# Binding the helical face of a tape measure chaperone

The binder covers a mostly helical surface of the tape measure chaperone, where nonpolar and aromatic side chains lie among polar ones, and extends to a neighboring strand and loop. It is an 86-residue minibinder that meets this surface with two helices.

Target sequence: MAKFNFVLGQLPDFKLPVTFTMPNGEDATIIFTVRHLSSKEVQDMYTKQGEMNDSDFITKIASGWNLEEEFNEENARKLVQYYPSAAYNLTATYIKALAGHRAKN

Starting binder: MSEEEKEQEIREFLAYKDARNAMSELRDMIKNNASIELINVEFLHVKKAMKRIKKGEPRVYEILKEPFEELEKEYKEHVKEWEASQ

Modelled complex:
Amino acid sequence: MAKFNFVLGQLPDFKLPVTFTMPNGEDATIIFTVRHLSSKEVQDMYTKQGEMNDSDFITKIASGWNLEEEFNEENARKLVQYYPSAAYNLTATYIKALAGHRAKN
Amino acid sequence: MSEEEKEQEIREFLAYKDARNAMSELRDMIKNNASIELINVEFLHVKKAMKRIKKGEPRVYEILKEPFEELEKEYKEHVKEWEASQ
């Protein structure tokens, strides 16, 4: 008897490694804990939120990260301010993961 | 070159790289016929990036403007084809 833990509806959070280039030219990786939203939920979020900024998007799709700093709105805003490429690549990596492609390290 | 000029060039390089990667990903998603919802989101992600680049890195915007317009045409054609297949 095969075990299959597929559940239609609310799915568990998953780890998403997000790689981006720092100003010194070296790559860095942040591991986010992200919600498994449906494609429609992500589309609705993007089209209906009006003036949602990158830090709001981060806190809506994620619940944690592997940084020493606490995951919260203030620190998400700081991440966007100091490393806008991290926010940008989180969005790209998340969309790719939902489409069925694996995020690269 | 001043430190401010070096910092601007770094911002321009990263903006260009991030935008080109997002545009390439959208093109790949269209080619692979990913879900229309995710294609729409990726297009909006690229468009948002272009809006920021136009404001903050205008020299990069001028380089990317025509490639983005071409990608937008490809996207709109894909959406029309998807709608016709429903």
């Amino acid at each position: 008897m095969a075990k299959f833990n597929f559940v239609l509806g609310q799915l568990p959070d998953f780890k998403l490694p997000v790689t981006f280039t720092m100003p010194n030219g070296e790559d860095a990786t942040i591991i986010f804990t992200v919600r498994h939203l449906s494609s429609k939920e992500v589309q609705d979020m993007y089209t209906k939120q009006g003036e949602m900024n990158d830090s709001d998007f981060i806190t809506k799709i994620a619940s944690g990260w592997n940084l020493e700093e606490e995951f919260n709105e203030e620190n998400a805003r700081k991440l966007v301010q100091y490393y806008p490429s991290a926010a940008y690549n989180l969005t790209a990596t998340y969309i790719k993961a939902l489409a069925g492609h694996r995020a690269k390290n | 070159m001043s430190e401010e000029e070096k910092e601007q060039e770094i911002r321009e390089f990263l903006a260009y790289k991030d935008a080109r990667n997002a545009m390439s990903e959208l093109r790949d998603m269209i080619k692979n016929n990913a879900s229309i919802e995710l294609i729409n989101v990726e297009f909006l992600h690229v468009k948002k990036a272009m809006k920021r680049i136009k404001k903050g890195e205008p020299r990069v915007y001028e380089i990317l403007k025509e490639p983005f317009e071409e990608l937008e045409k490809e996207y709109k054609e894909h959406v029309k084809e998807w709608e016709a297949s429903q």

Every structure and outcome here comes from computational prediction, with no assay behind it. Each mutant is compared with the parent, the best design so far.

## Helix 1 and the surface around target Tyr88

What A22S does, basically, is sharply reduce predicted binding. Binder Ala22 rests against target Tyr88, and with serine the binder can no longer be placed with confidence. A hydroxyl may be costly to bury against the ring. The starting design remains the parent.

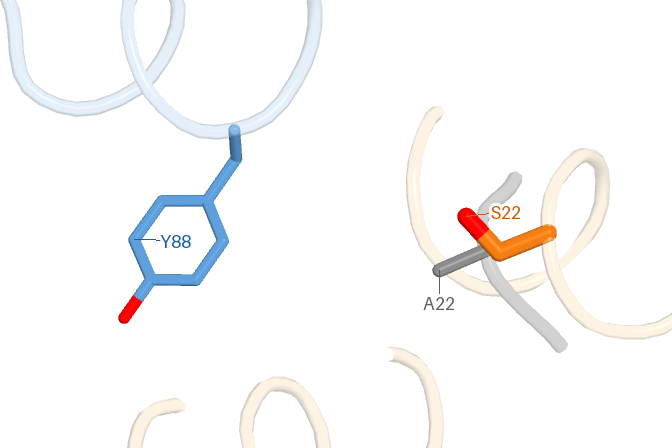
A22S beside target Tyr88, with the old side chain in gray, the new one in orange and the target in blue. The close-ups each come from a single predicted structure, whose polar contacts are dashed; only those that persist from model to model count as bonds in the text.

L14I+V46T is worth a look, because it greatly improves modelled binding. Binder Ile14 lies against target Thr21, as leucine did. On helix 2, Thr46 grazes target Tyr88, whereas valine had no steady contact. Binder Ile10 also leaves target Pro23. These small shifts do not explain so large a gain, and neither mutation can be credited alone. Both pass into the new parent.

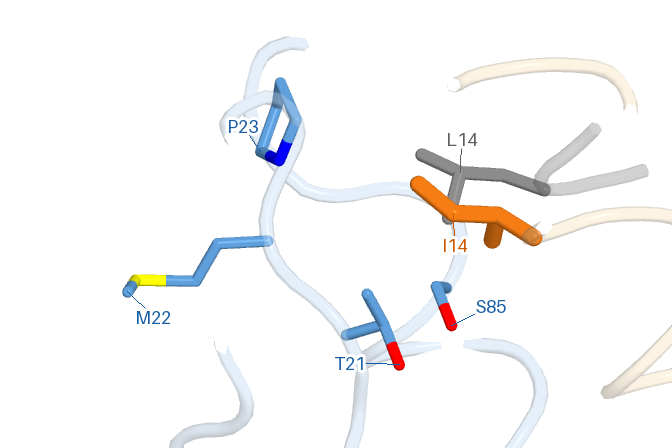
L14I with target Thr21, Met22, Pro23 and Ser85.

D18Q likely disfavors complex formation in the model. Binder Asp18 hydrogen-bonds to target Ser85 and Asn89 while leaning on Tyr88. Glutamine reaches the same partners, bonding to the backbone of Ser85, but binder Ala22 loses target Tyr88 and binder Arg52 loses its salt bridge to target Asp54. The longer, neutral side chain may shift how the helices sit. Aspartate stays.

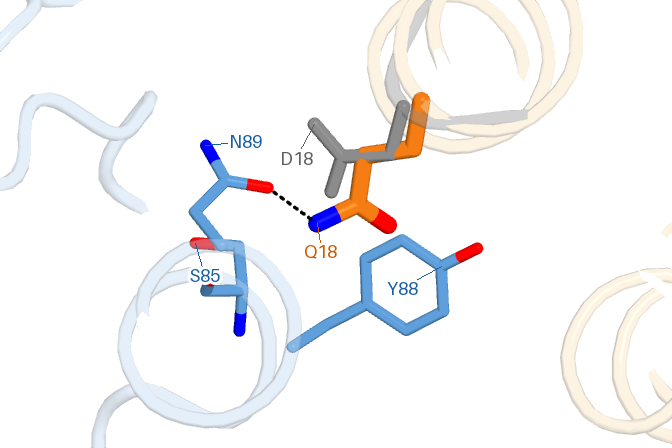
D18Q with target Ser85, Tyr88 and Asn89.

The I10V+D18I mutant is predicted to bind far less tightly than the parent. In the parent, Ile10 touches target Asn24 and Asp18 makes its hydrogen bonds, but the mutant yields no reliable bound structure. Isoleucine's side chain cannot make those bonds, a plausible cause, although the mutations are not separated here. Neither is kept.

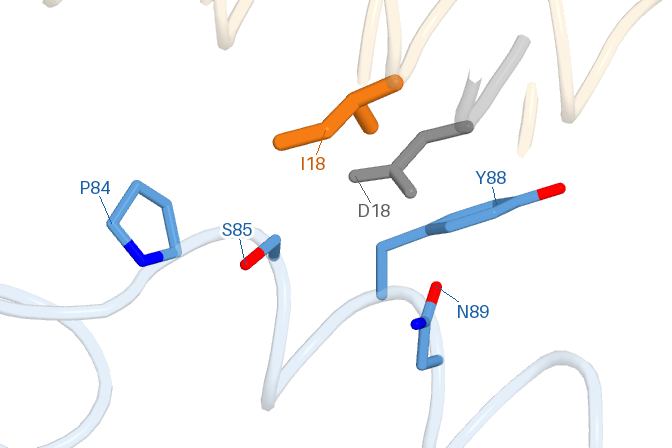
D18I with target Pro84, Ser85, Tyr88 and Asn89.

## Along the target helix from Ser85 to Ala99

What E42M does is boost predicted binding. Binder Glu42 only brushes target Ala92 and Ile95, while methionine settles against both. A flexible nonpolar chain probably suits this patch better than a carboxylate. Elsewhere, binder His45 gains a hydrogen bond to target Tyr46, and binder Arg52 loses its salt bridge. Met42 joins the parent.

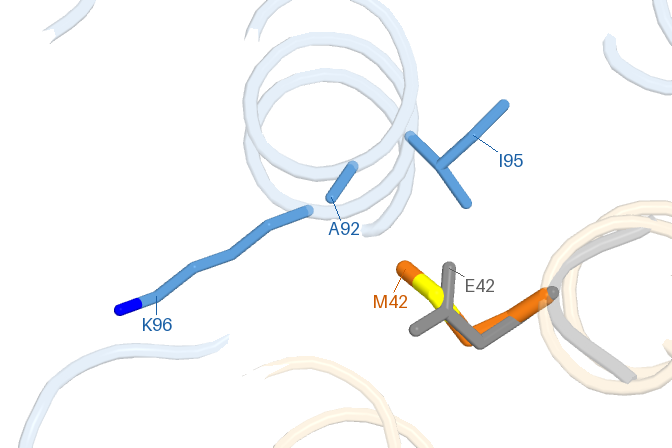
E42M with target Ala92, Ile95 and Lys96.

D18N deserves a look, because it impairs computed binding. Asparagine keeps aspartate's contacts with target Ser85 and Tyr88 but drops the hydrogen bond to Asn89. Binder His45 loses some contact with target Tyr46 and Tyr88, though binder Arg52 regains its salt bridge. Since asparagine matches aspartate in size, the carboxylate itself appears to matter. The parent keeps Asp18.

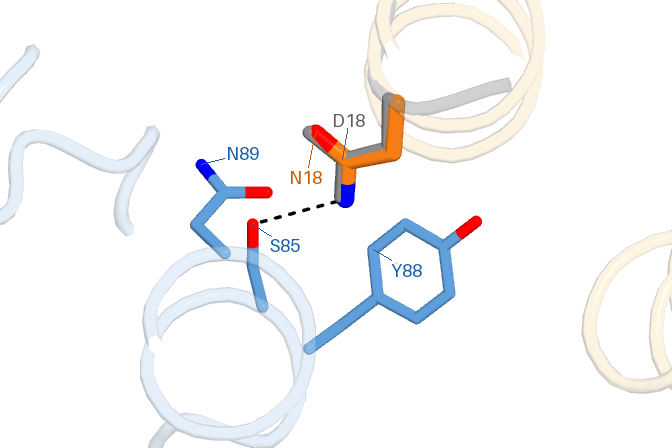
D18N with target Ser85, Tyr88 and Asn89.

M29Y+E37N is expected to strongly disfavor complex formation. Binder Tyr29 keeps methionine's contact with target Ile95, and also touches Lys96 and bonds to its backbone. Binder Asn37 meets target Ser39, Lys40 and Gln43, as glutamate did. However, binder Glu25 leaves target Lys96, and binder His45 loses contacts with target Tyr46 and Tyr88. The bulky ring, the lost charge or both may be responsible. The pair is dropped.

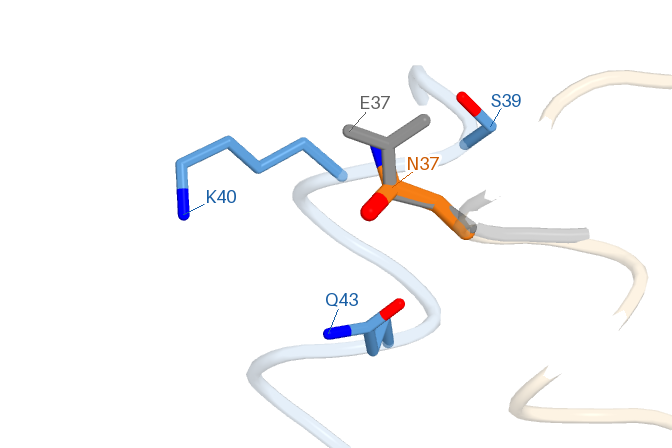
E37N with target Ser39, Lys40 and Gln43.

## From the target's Asn24 loop to His101

The I10K+R52M mutant should, by prediction, bind about as well as the parent. Binder Ile10 touches target Asn24 and Gly25, and lysine retains only Asn24. At binder position 52, neither the current parent's arginine nor methionine has a steady partner. Both sites seem tolerant, and the parent is unchanged.

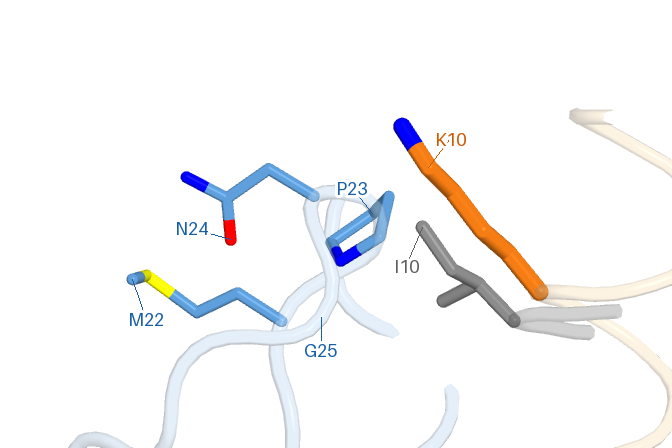
I10K with target Met22, Pro23, Asn24 and Gly25.

What D28H does, basically, is leave predicted binding as it was. Binder Asp28 has no lasting contact, while histidine reaches target His101. That contact may be too peripheral to contribute much, and the mutation is not kept.

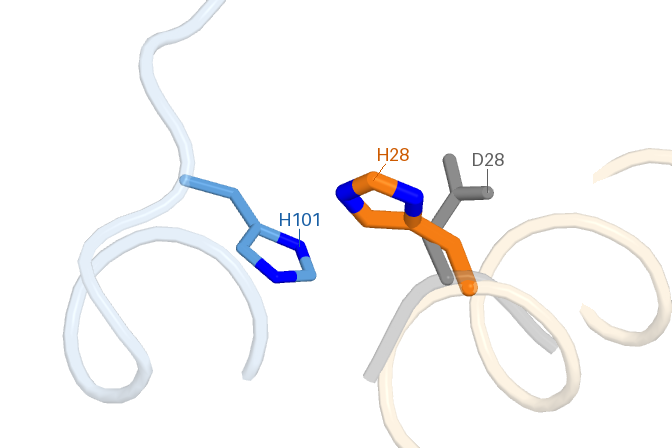
D28H with target His101.

E25I is worth a look, because it improves modelled binding. Binder Glu25 lies against target Lys96, and isoleucine holds that contact while adding Ala92. Binder Phe13 also comes to rest on target Thr21. Glutamate might seem the natural partner for lysine, but the modelled pair forms no salt bridge. Isoleucine probably does better by covering alanine and the hydrocarbon stem of lysine. Ile25 enters the parent.

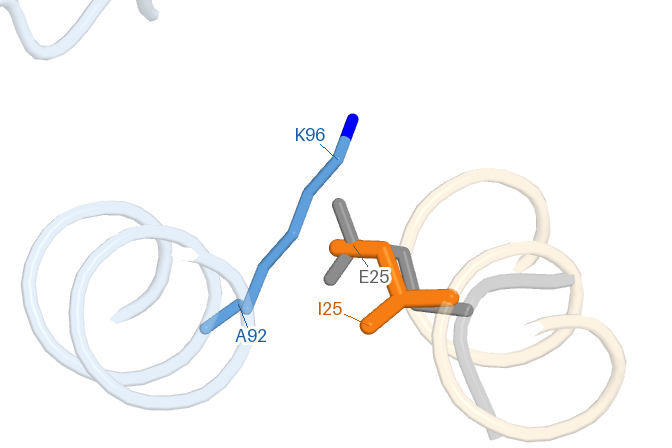
E25I with target Ala92 and Lys96.

## The flanks at target Tyr46 and Thr21

L44S likely leaves complex formation about the same in the model. Binder Leu44 touches target Tyr46, and the smaller serine still does, so a large nonpolar group seems unnecessary here. Binder Phe13 slips off target Thr21 at no evident cost. Leucine is retained.

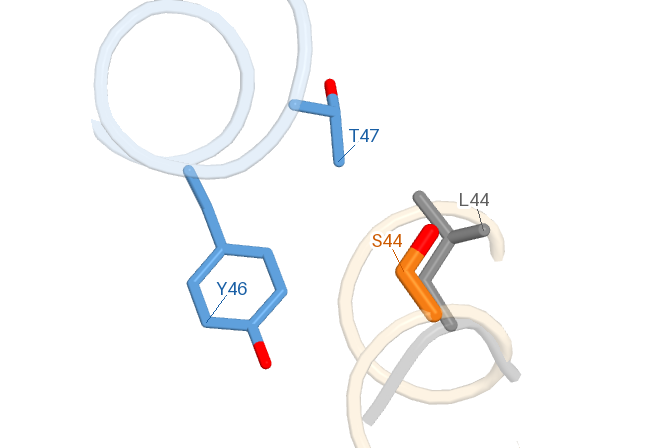
L44S with target Tyr46 and Thr47.

The K17I mutant is expected to bind about as well as the parent. Binder Lys17 makes a hydrogen bond to target Thr21 and a salt bridge to Asp27. Both vanish with isoleucine, as does binder Phe13's contact. Exposed polar pairs compete with water, which may explain their small net value. Lysine stays.

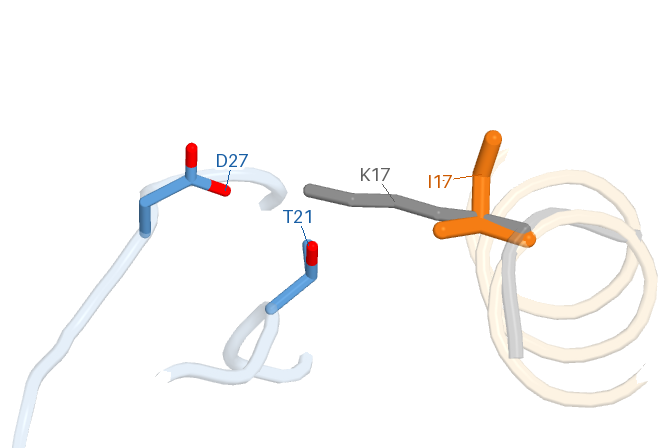
K17I with target Thr21 and Asp27.

## Helix 2 against target Tyr88 and Ile95

What Y16N+A49I does, in effect, is leave computed binding where it was. Binder position 16 has no steady contact either way, and Ile49 meets target Tyr88 as alanine did. That ring loses binder Asp18 and Ala22 but gains Arg52. Binder Asn21 bonds to target Asn89, while binder Phe13 loses its contact. The gains and losses may cancel, and neither mutation is carried forward.

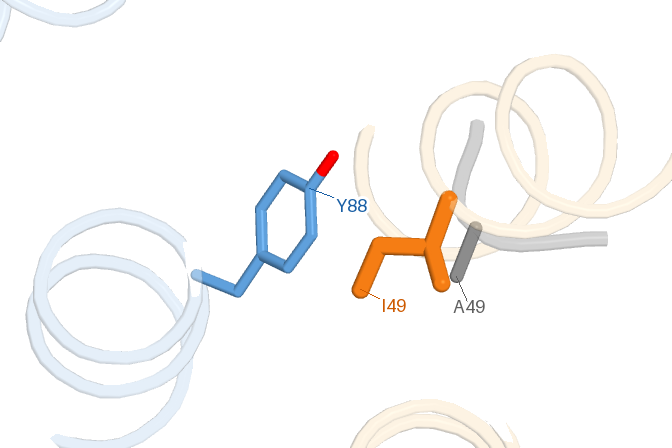
A49I with target Tyr88.

L38F merits a look, because it hardly moves predicted binding. Binder Leu38 nestles among target Ser39, Ile95, Leu98 and Ala99, and phenylalanine adds target Val42. Target Ser39 swaps its hydrogen bond from binder Ser35 to Glu37, and binder Phe13 again disengages. The site seems to accept extra bulk without rewarding it, so leucine remains.

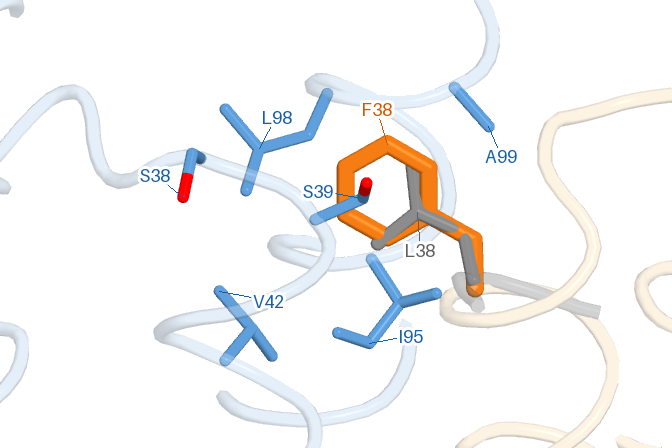
L38F with target Ser39, Val42, Ile95, Leu98 and Ala99.

T46I likely leaves modelled complex formation unaffected. Threonine and isoleucine both just skim target Tyr88, though binder Phe13 loses its contact. The threonine hydroxyl thus appears dispensable, a reason for caution in crediting it with the gain from L14I+V46T. The parent keeps Thr46.

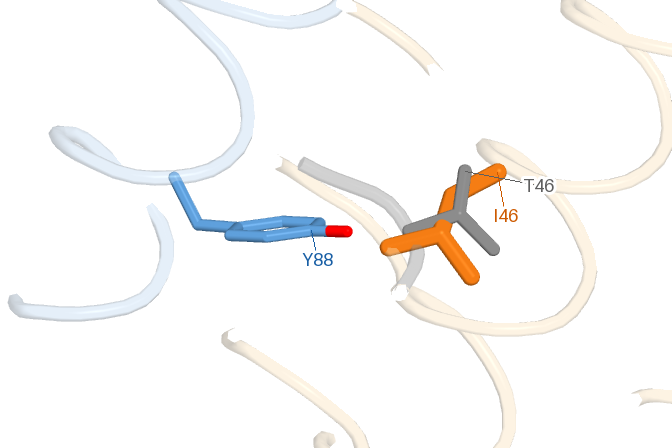
T46I with target Tyr88.

## Helix 1 against target Ile95 and Asp27

The M29K mutant is predicted to bind far less tightly than the parent. Binder Met29 covers target Ile95 and Ala99, and with lysine no dependable docking arrangement emerges. The side chains are similarly long and flexible, so the probable problem is a charge on a nonpolar surface. Methionine stays.

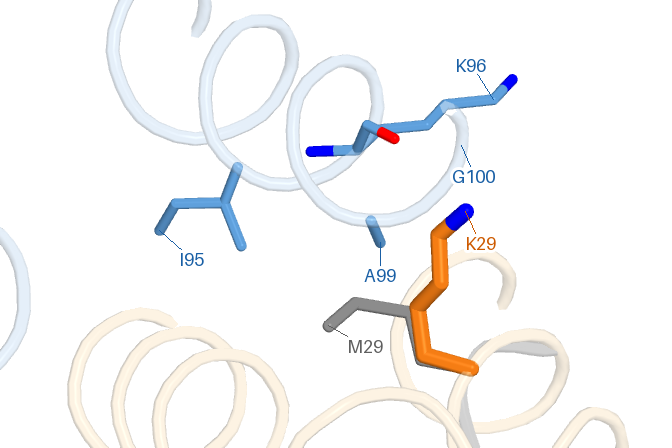
M29K, laid onto the parent's pose, with target Ile95, Lys96, Ala99 and Gly100.

What K17M does, basically, is leave predicted binding as it was. Methionine gives up lysine's links to target Thr21 and Asp27, while binder Ile10 picks up target Gly25. As with K17I, those polar links appear optional. The mutation is not kept.

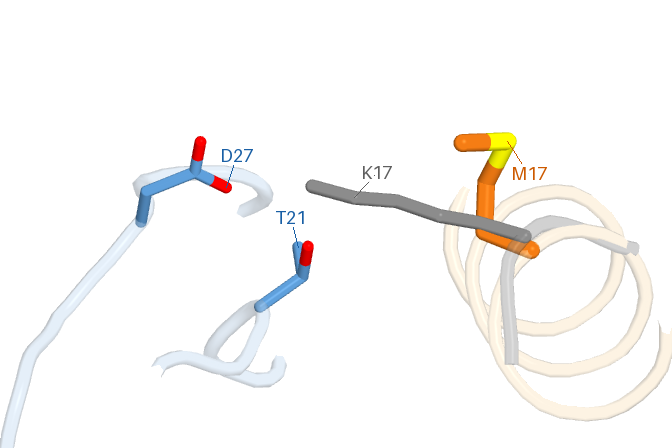
K17M with target Thr21 and Asp27.

## The whole interface

The best design in the series carries L14I+E25I+E42M+V46T. Its complex is confidently modelled, and its predicted binding is far better than that of the start.

Final binder: MSEEEKEQEIREFIAYKDARNAMSILRDMIKNNASIELINVMFLHTKKAMKRIKKGEPRVYEILKEPFEELEKEYKEHVKEWEASQ

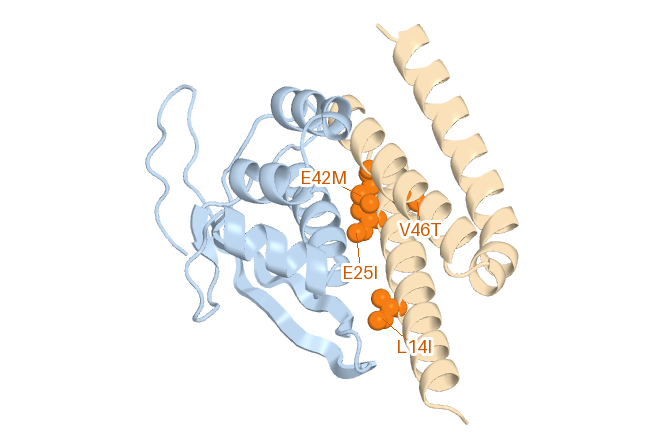
The final complex, with the target in pale blue, the binder in pale orange and the side chains that differ from the start as orange spheres.

The predictions favor nonpolar side chains over the target helix from Ala92 to Ala99: binder Ile25, Met29 and Met42, with leucine or phenylalanine at 38. Around target Tyr88, they favor a small nonpolar Ala22 on the binder and the short carboxylate of Asp18, which bonds to target Ser85 and Asn89. Binder Ile14 and Thr46 are favored as a pair, although isoleucine serves about equally at 46. Binder Val41 and His45 sit centrally in the modelled interface, but no mutant tests them.

Binder positions 10, 16, 17, 28, 44, 49 and 52 each accept at least one substitution with little predicted effect. The changes to avoid, by these predictions, are replacing the binder's Asp18, even with a similar amide, putting serine at 22, and placing a positive charge at 29.